# Mutating a nanobody against a Riemerella anatipestifer protein

A tyrosine lies on a strand of the target, in a site it shares with two lysines and several small or aliphatic residues. The target is a T9SS type A sorting domain-containing protein from Riemerella anatipestifer, possibly just one domain of it.

Target sequence: MDDIVVTETTMSVSNINAKKINLVKNTVVDTQLLFGADADIKIYNVNGQLVKSAKVNNGEALNLSSLPKGVYIVSGEVNGEKVSQKIIKK

Starting nanobody (the binder): DVQLQASGGGSVQAGGSLRLSCVASQNISDFYVLGWYRQVPGSQRERVALIIPGIILYAGSVEGRFTISRDNAKNSIYLQMNNLKPEDSAVYYCRAGSGSDYWGQGTQVTVSS

Structure prediction before any mutation:
Amino acid sequence: MDDIVVTETTMSVSNINAKKINLVKNTVVDTQLLFGADADIKIYNVNGQLVKSAKVNNGEALNLSSLPKGVYIVSGEVNGEKVSQKIIKK
Amino acid sequence: DVQLQASGGGSVQAGGSLRLSCVASQNISDFYVLGWYRQVPGSQRERVALIIPGIILYAGSVEGRFTISRDNAKNSIYLQMNNLKPEDSAVYYCRAGSGSDYWGQGTQVTVSS
């Protein structure tokens, strides 16, 4: 099983056999999340609530200034494969 | 239109185990989020466990005792619940979502001391 396991008290990431797929360019975000792929993306908080949805292009930035500080999961599809990346909003 | 059918609830003594199952009417690989939530009367539904691609989240109160899993071939999501406590008594709901969320009908878990 090649799953990444994350808990509320700890986050552990196992990027298994997966090709390294960089949906986002910066995983620590002040105000702007930068994308490295064309995708329809979804951003979830750690409670699993969808907090943002957008269609983005490679090189595009998405403003996250409205999001509280914390950990978020950015999910999207790149080359037919669903991927997620953890980000930290400052 | 997606249908989710939850099952596996029941009554057990504290310290016991149950395994919940949730069968989807379509391929669960189509969803970004798959999970289990629970609710007691008078409270809001709380996240118990959630699968997002490459990431699994648990509520702190169940970490180390509960395990979420999936079987894509059976279009099923599972929750293995070990070392059950009376505080785990609730209706458990499965969830599948991507843009829209779909919920199972719930399965009652009752843990007696």

All structures here are predicted, and every binding outcome is computed from them rather than measured. Numbering runs sequentially along each chain, not by an antibody scheme. Each step mutates the baseline, the best binder so far, and is compared with it.

## Y32T

Is the Y32T variant predicted to gain or lose affinity? Likely neither, so the baseline stays. In CDR1, Y32 packs against the target's K42, S75, G76 and K82. The smaller threonine only grazes target Y44 and S75, and the binder shifts position. The contacts do not explain why the lost packing is tolerated.

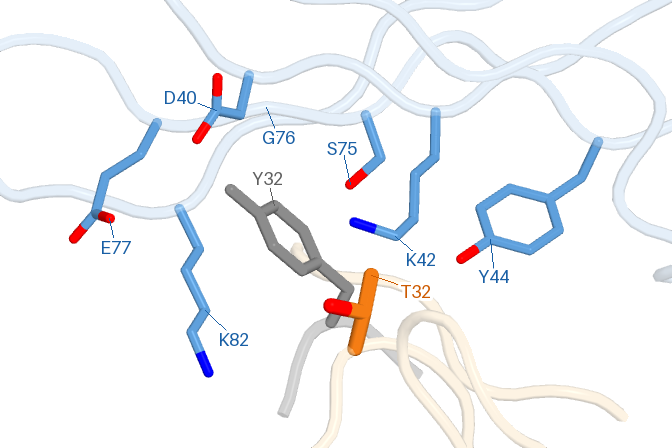
Y32T near target K42, Y44, S75 and K82, with the old side chain gray, the new one orange and target residues blue. The close-ups each come from a single predicted structure, whose polar contacts are dashed; a bond that most other predictions lack is treated as absent in the text.

## I56V

Is I56V expected to strengthen binding? No, it is probably neutral and is not kept. This CDR2 isoleucine brushes target V5, V6 and T7, and valine brushes I4, V5 and V6. With so little contact, one carbon presumably matters little.

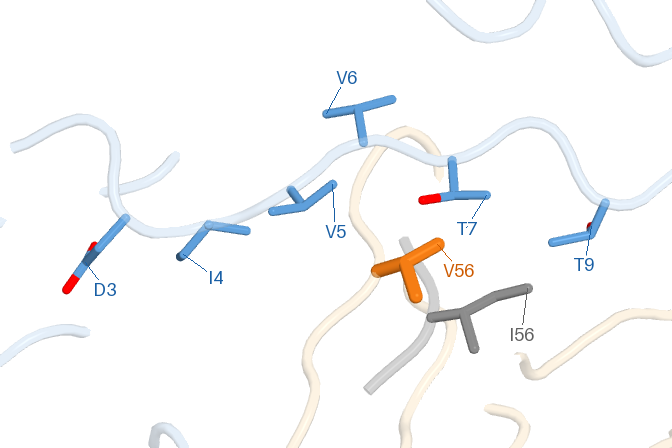
I56V beside the target stretch from I4 to T7.

## D30N+F31V+Y32H

Does D30N+F31V+Y32H gain or lose computed affinity against the baseline? Neither: predicted affinity is conserved, and the baseline stands. Within CDR1, N30 makes a backbone hydrogen bond to target K82, which D30 only skims, while position 31 remains marginal. H32 gives up the tyrosine's packing for faint contact with target S75 and K82. Gain and loss may cancel.

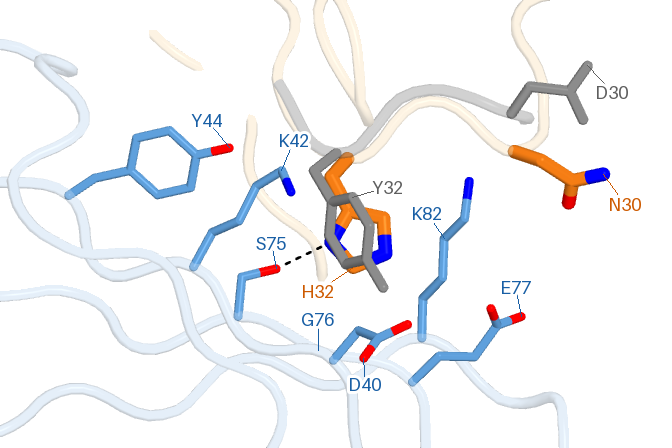
D30N and Y32H near target K42, S75 and K82.

## I52D

Would I52D leave binding unaffected? No, predicted binding drops, and the mutation is discarded. I52 in CDR2 packs against target Y44 and I73, whereas the aspartate variant has no reliable bound arrangement. Burying a charge against these largely nonpolar side chains is probably costly.

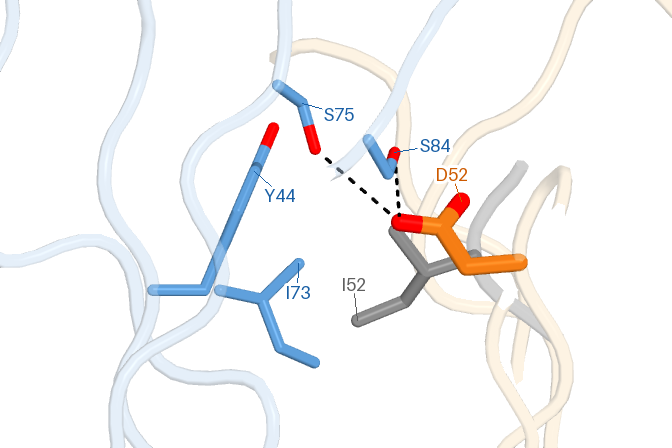
I52D with target Y44 and I73.

## L57K

Does L57K loosen the binder's hold? Yes, the predicted hold is reduced, so leucine stays. L57 in CDR2 rests on target V6 and V46. With lysine, the binder cannot be placed with confidence, plausibly because two valines offer nothing to offset its charge.

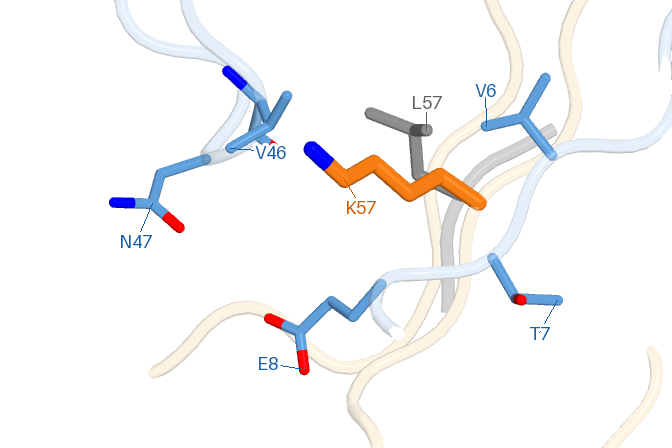
L57K laid onto the earlier design's pose, near target V6 and V46.

## V33F

Is V33F predicted to gain or lose affinity? Its predicted affinity falls, and the mutation is dropped. V33 in CDR1 packs against target Y44, but the phenylalanine variant's placement is uncertain. Both residues are hydrophobic, so the trouble may be a ring too bulky for the space.

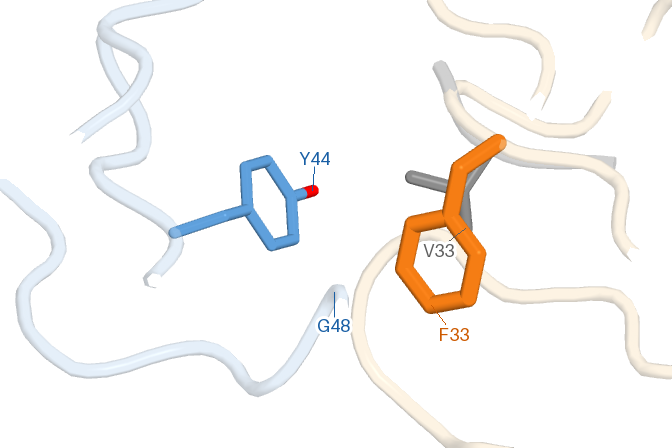
V33F with target Y44 and G48.

## Y32N+I52G

Is Y32N+I52G expected to tighten binding? No, it is predicted to weaken it, and neither mutation is kept. The pair removes the binder's ring from beside the target lysines and its isoleucine from target Y44 and I73, and no dependable complex emerges. Since other replacements of Y32 are tolerated, I52G is the likelier cause, though it is not tested alone.

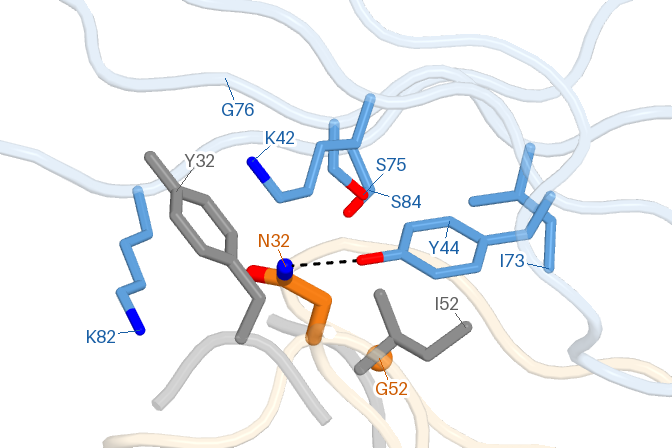
Y32N+I52G with target K42, Y44, I73 and K82.

## I52V+G54A+L57Y

Does I52V+G54A+L57Y gain or lose modelled affinity? It is predicted to lose, leaving the baseline unchanged. These CDR2 mutations shrink the side chain on target Y44 and I73, enlarge the one on V6 and V46, and add a methyl where glycine has no stable contact. The binding arrangement becomes uncertain, and no single mutation can be blamed.

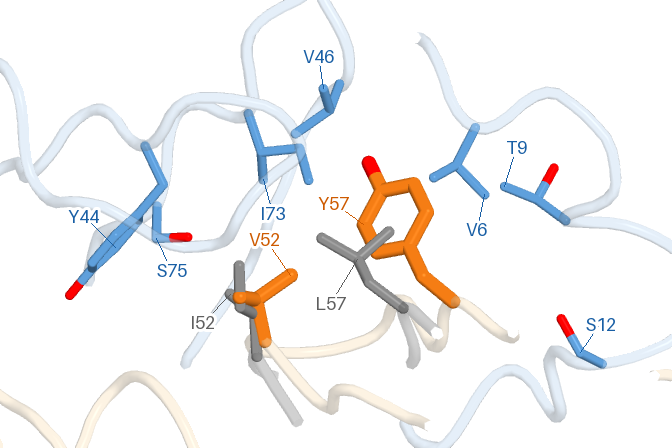
I52V and L57Y near target V6, Y44, V46 and I73.

## Y32D+G99D

Is it true that Y32D+G99D leaves binding unaffected? No, predicted binding rises, and this becomes the baseline. D32 trades the tyrosine's packing for salt bridges with target K42 and K82. In CDR3, G99 only grazes target K42 and L50, while D99 forms another salt bridge with K42. Charge pairing probably explains the gain, though each aspartate's share is unknown.

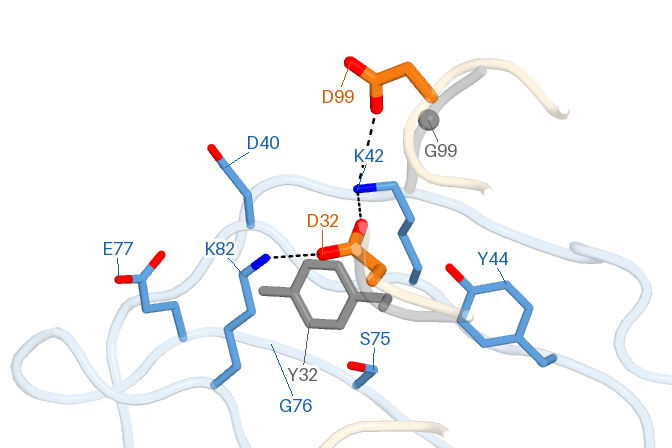
Y32D+G99D near target K42 and K82.

## I56T

Does I56T reduce the hold on the target? No, the predicted hold is unaffected, and I56 remains. Threonine loses the isoleucine's faint contact with target V5, V6 and T7 as the binder shifts. As with valine, the position appears peripheral.

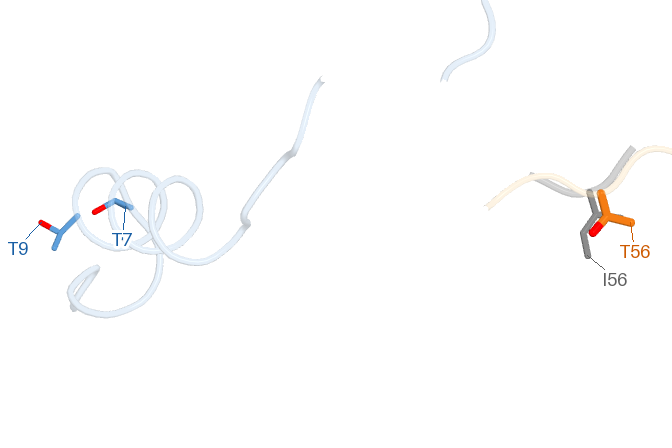
I56T near target T7 and T9.

## D30K

Is D30K expected to gain or lose affinity? Probably neither, so it is not carried forward. Neither the baseline's aspartate nor the lysine touches the target consistently, which may be why this CDR1 position tolerates a charge reversal.

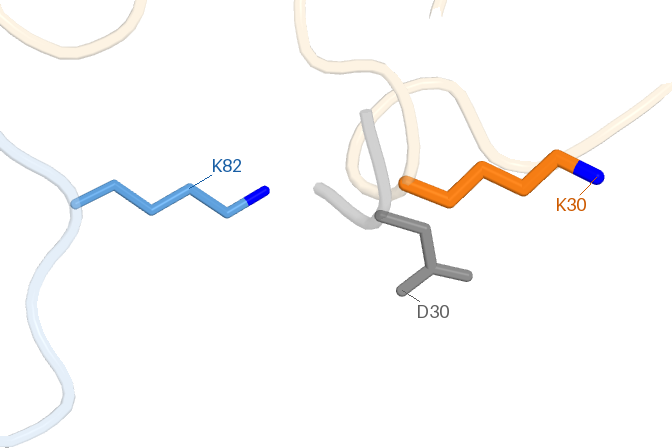
D30K with target K82.

## G54S

Is G54S predicted to strengthen binding? Yes, and it joins the baseline. G54 in CDR2 merely skims target T7 and E8. Serine forms a backbone-to-backbone hydrogen bond with target T9 and several hydrogen bonds with S84, involving both backbone and side chains. The binder's I52 also gains a backbone hydrogen bond to S84, and its P53 packs against target V83. A small hydroxyl side chain seems to settle the loop against this strand.

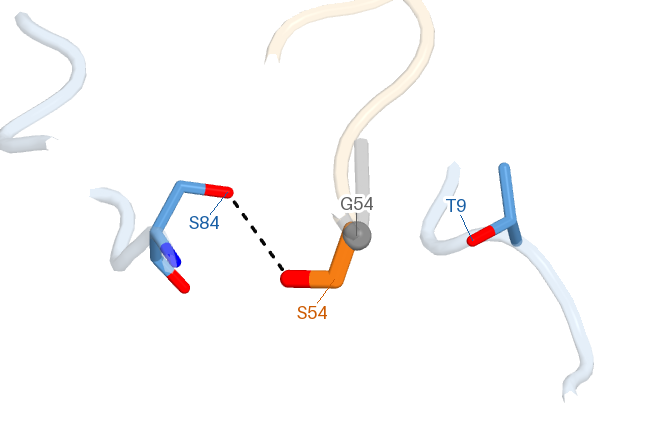
G54S with target T9 and S84.

## I52H

Does I52H gain or lose predicted affinity? Neither: computed affinity holds, and isoleucine stays. Histidine still packs against target Y44 and I73, and the binder's D32 gains a hydrogen bond to Y44. However, positions 52 and 54 each lose a hydrogen bond to target S84, and the binder's V33 loses its packing on Y44. Unlike aspartate, a mostly uncharged ring can apparently cover this patch.

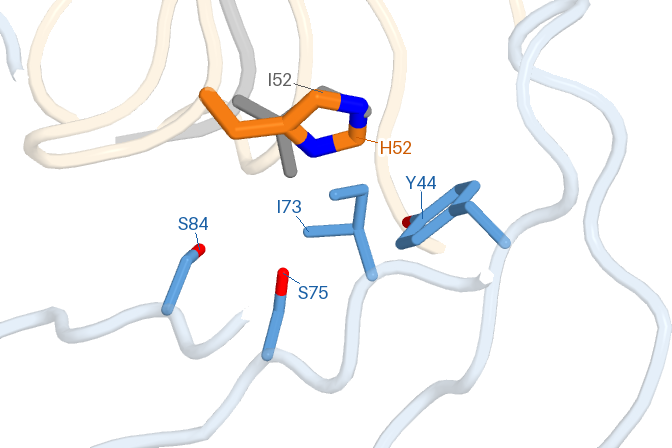
I52H with target Y44, I73 and S84.

## P53K+R95K

Would P53K+R95K leave binding as it is? No, binding is predicted to drop, and both are set aside. In CDR2, position 53 moves from target K82 and V83 to Y44 and S75. In CDR3, position 95 switches its hydrogen bond from the backbone of target G48 to that of N47. The binder gains packing on those two residues, but loses both D32 salt bridges and V33's packing on Y44. These losses probably dominate, though either mutation could cause them.

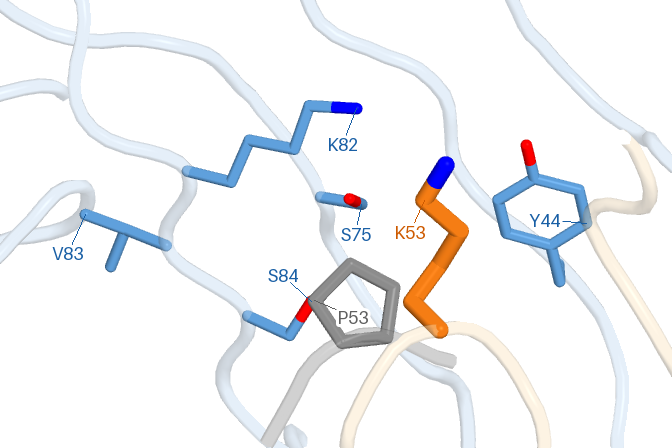
P53K near target Y44, S75, K82 and V83.

## D32Y+P53A+I55T

Does D32Y+P53A+I55T weaken the hold? No, the predicted hold becomes firmer, making this the baseline. The restored Y32 exchanges two salt bridges for packing against target K42, Y44, S75, G76 and K82. A53 keeps proline's contacts with target K82 and V83. In CDR2, I55 packs against target E8, I73, S84 and Q85, whereas T55 keeps the I73 packing and hydrogen bonds to S84. The binder's S29 and S98 regain backbone hydrogen bonds to target K82 and Y44, respectively. The credit belongs to the set as a whole.

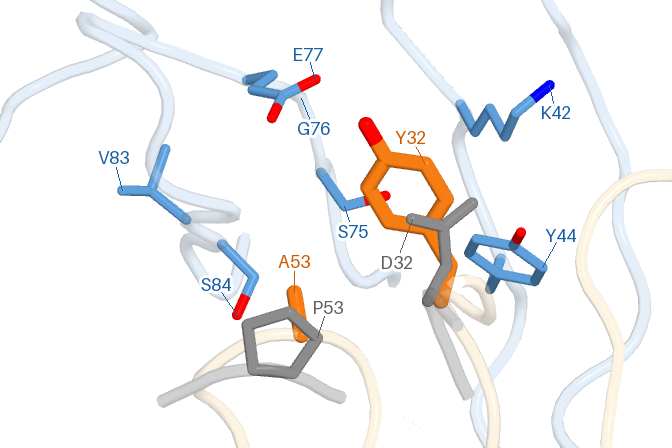
D32Y and P53A near target K42, Y44, S75 and V83.

## F31Y+T55S+D99E

Is F31Y+T55S+D99E expected to gain or lose affinity? It is predicted to gain, and all three are kept. Y31, like phenylalanine, only brushes target K82, and S55 preserves threonine's contacts with I73 and S84. E99 keeps the salt bridge with target K42 and adds packing against K42 and L50. Its longer reach is a plausible explanation, but is not tested separately.

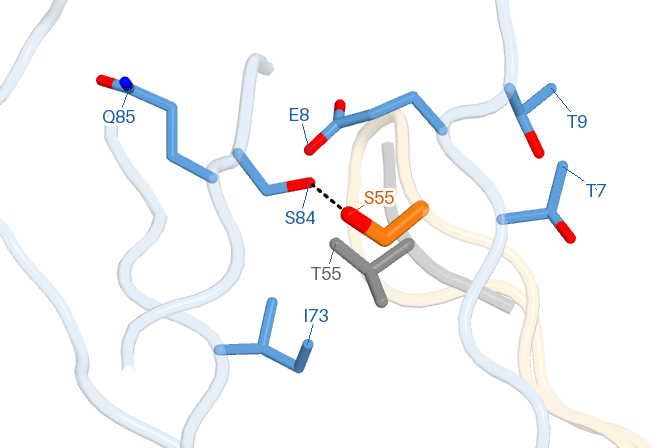
T55S near target I73 and S84.

## The resulting design

The best design overall carries F31Y+P53A+G54S+I55S+G99E relative to the start. It is predicted to bind far better, with a confidently modelled interface.

Final sequence: DVQLQASGGGSVQAGGSLRLSCVASQNISDYYVLGWYRQVPGSQRERVALIIASSILYAGSVEGRFTISRDNAKNSIYLQMNNLKPEDSAVYYCRAGSESDYWGQGTQVTVSS

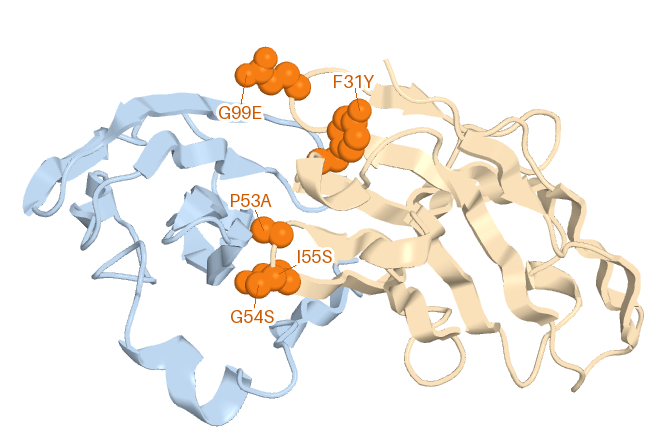
The final complex, target pale blue and binder pale orange, with side chains that differ from the start as orange spheres.

## What this target wants

The predictions favor uncharged packing on target Y44, I73, V6 and V46: valine at binder position 33, isoleucine or histidine at 52, and leucine at 57. They favor small hydroxyl side chains facing target S84, most clearly serine at 54, with serine or threonine at 55 beside alanine at 53.

Near the target's lysines, the favored designs place an acid at binder position 99 to pair with K42. Position 32 is more adaptable, packing as tyrosine or forming salt bridges as aspartate. The binder's R47 and R95 hydrogen bond to the target backbone at V46 and G48 in both the starting and final models, while positions 30 and 56 appear to matter little.

The predictions argue against aspartate at 52, lysine at 57 and phenylalanine at 33. They also disfavor combinations that shrink residue 52 or place lysines at both 53 and 95.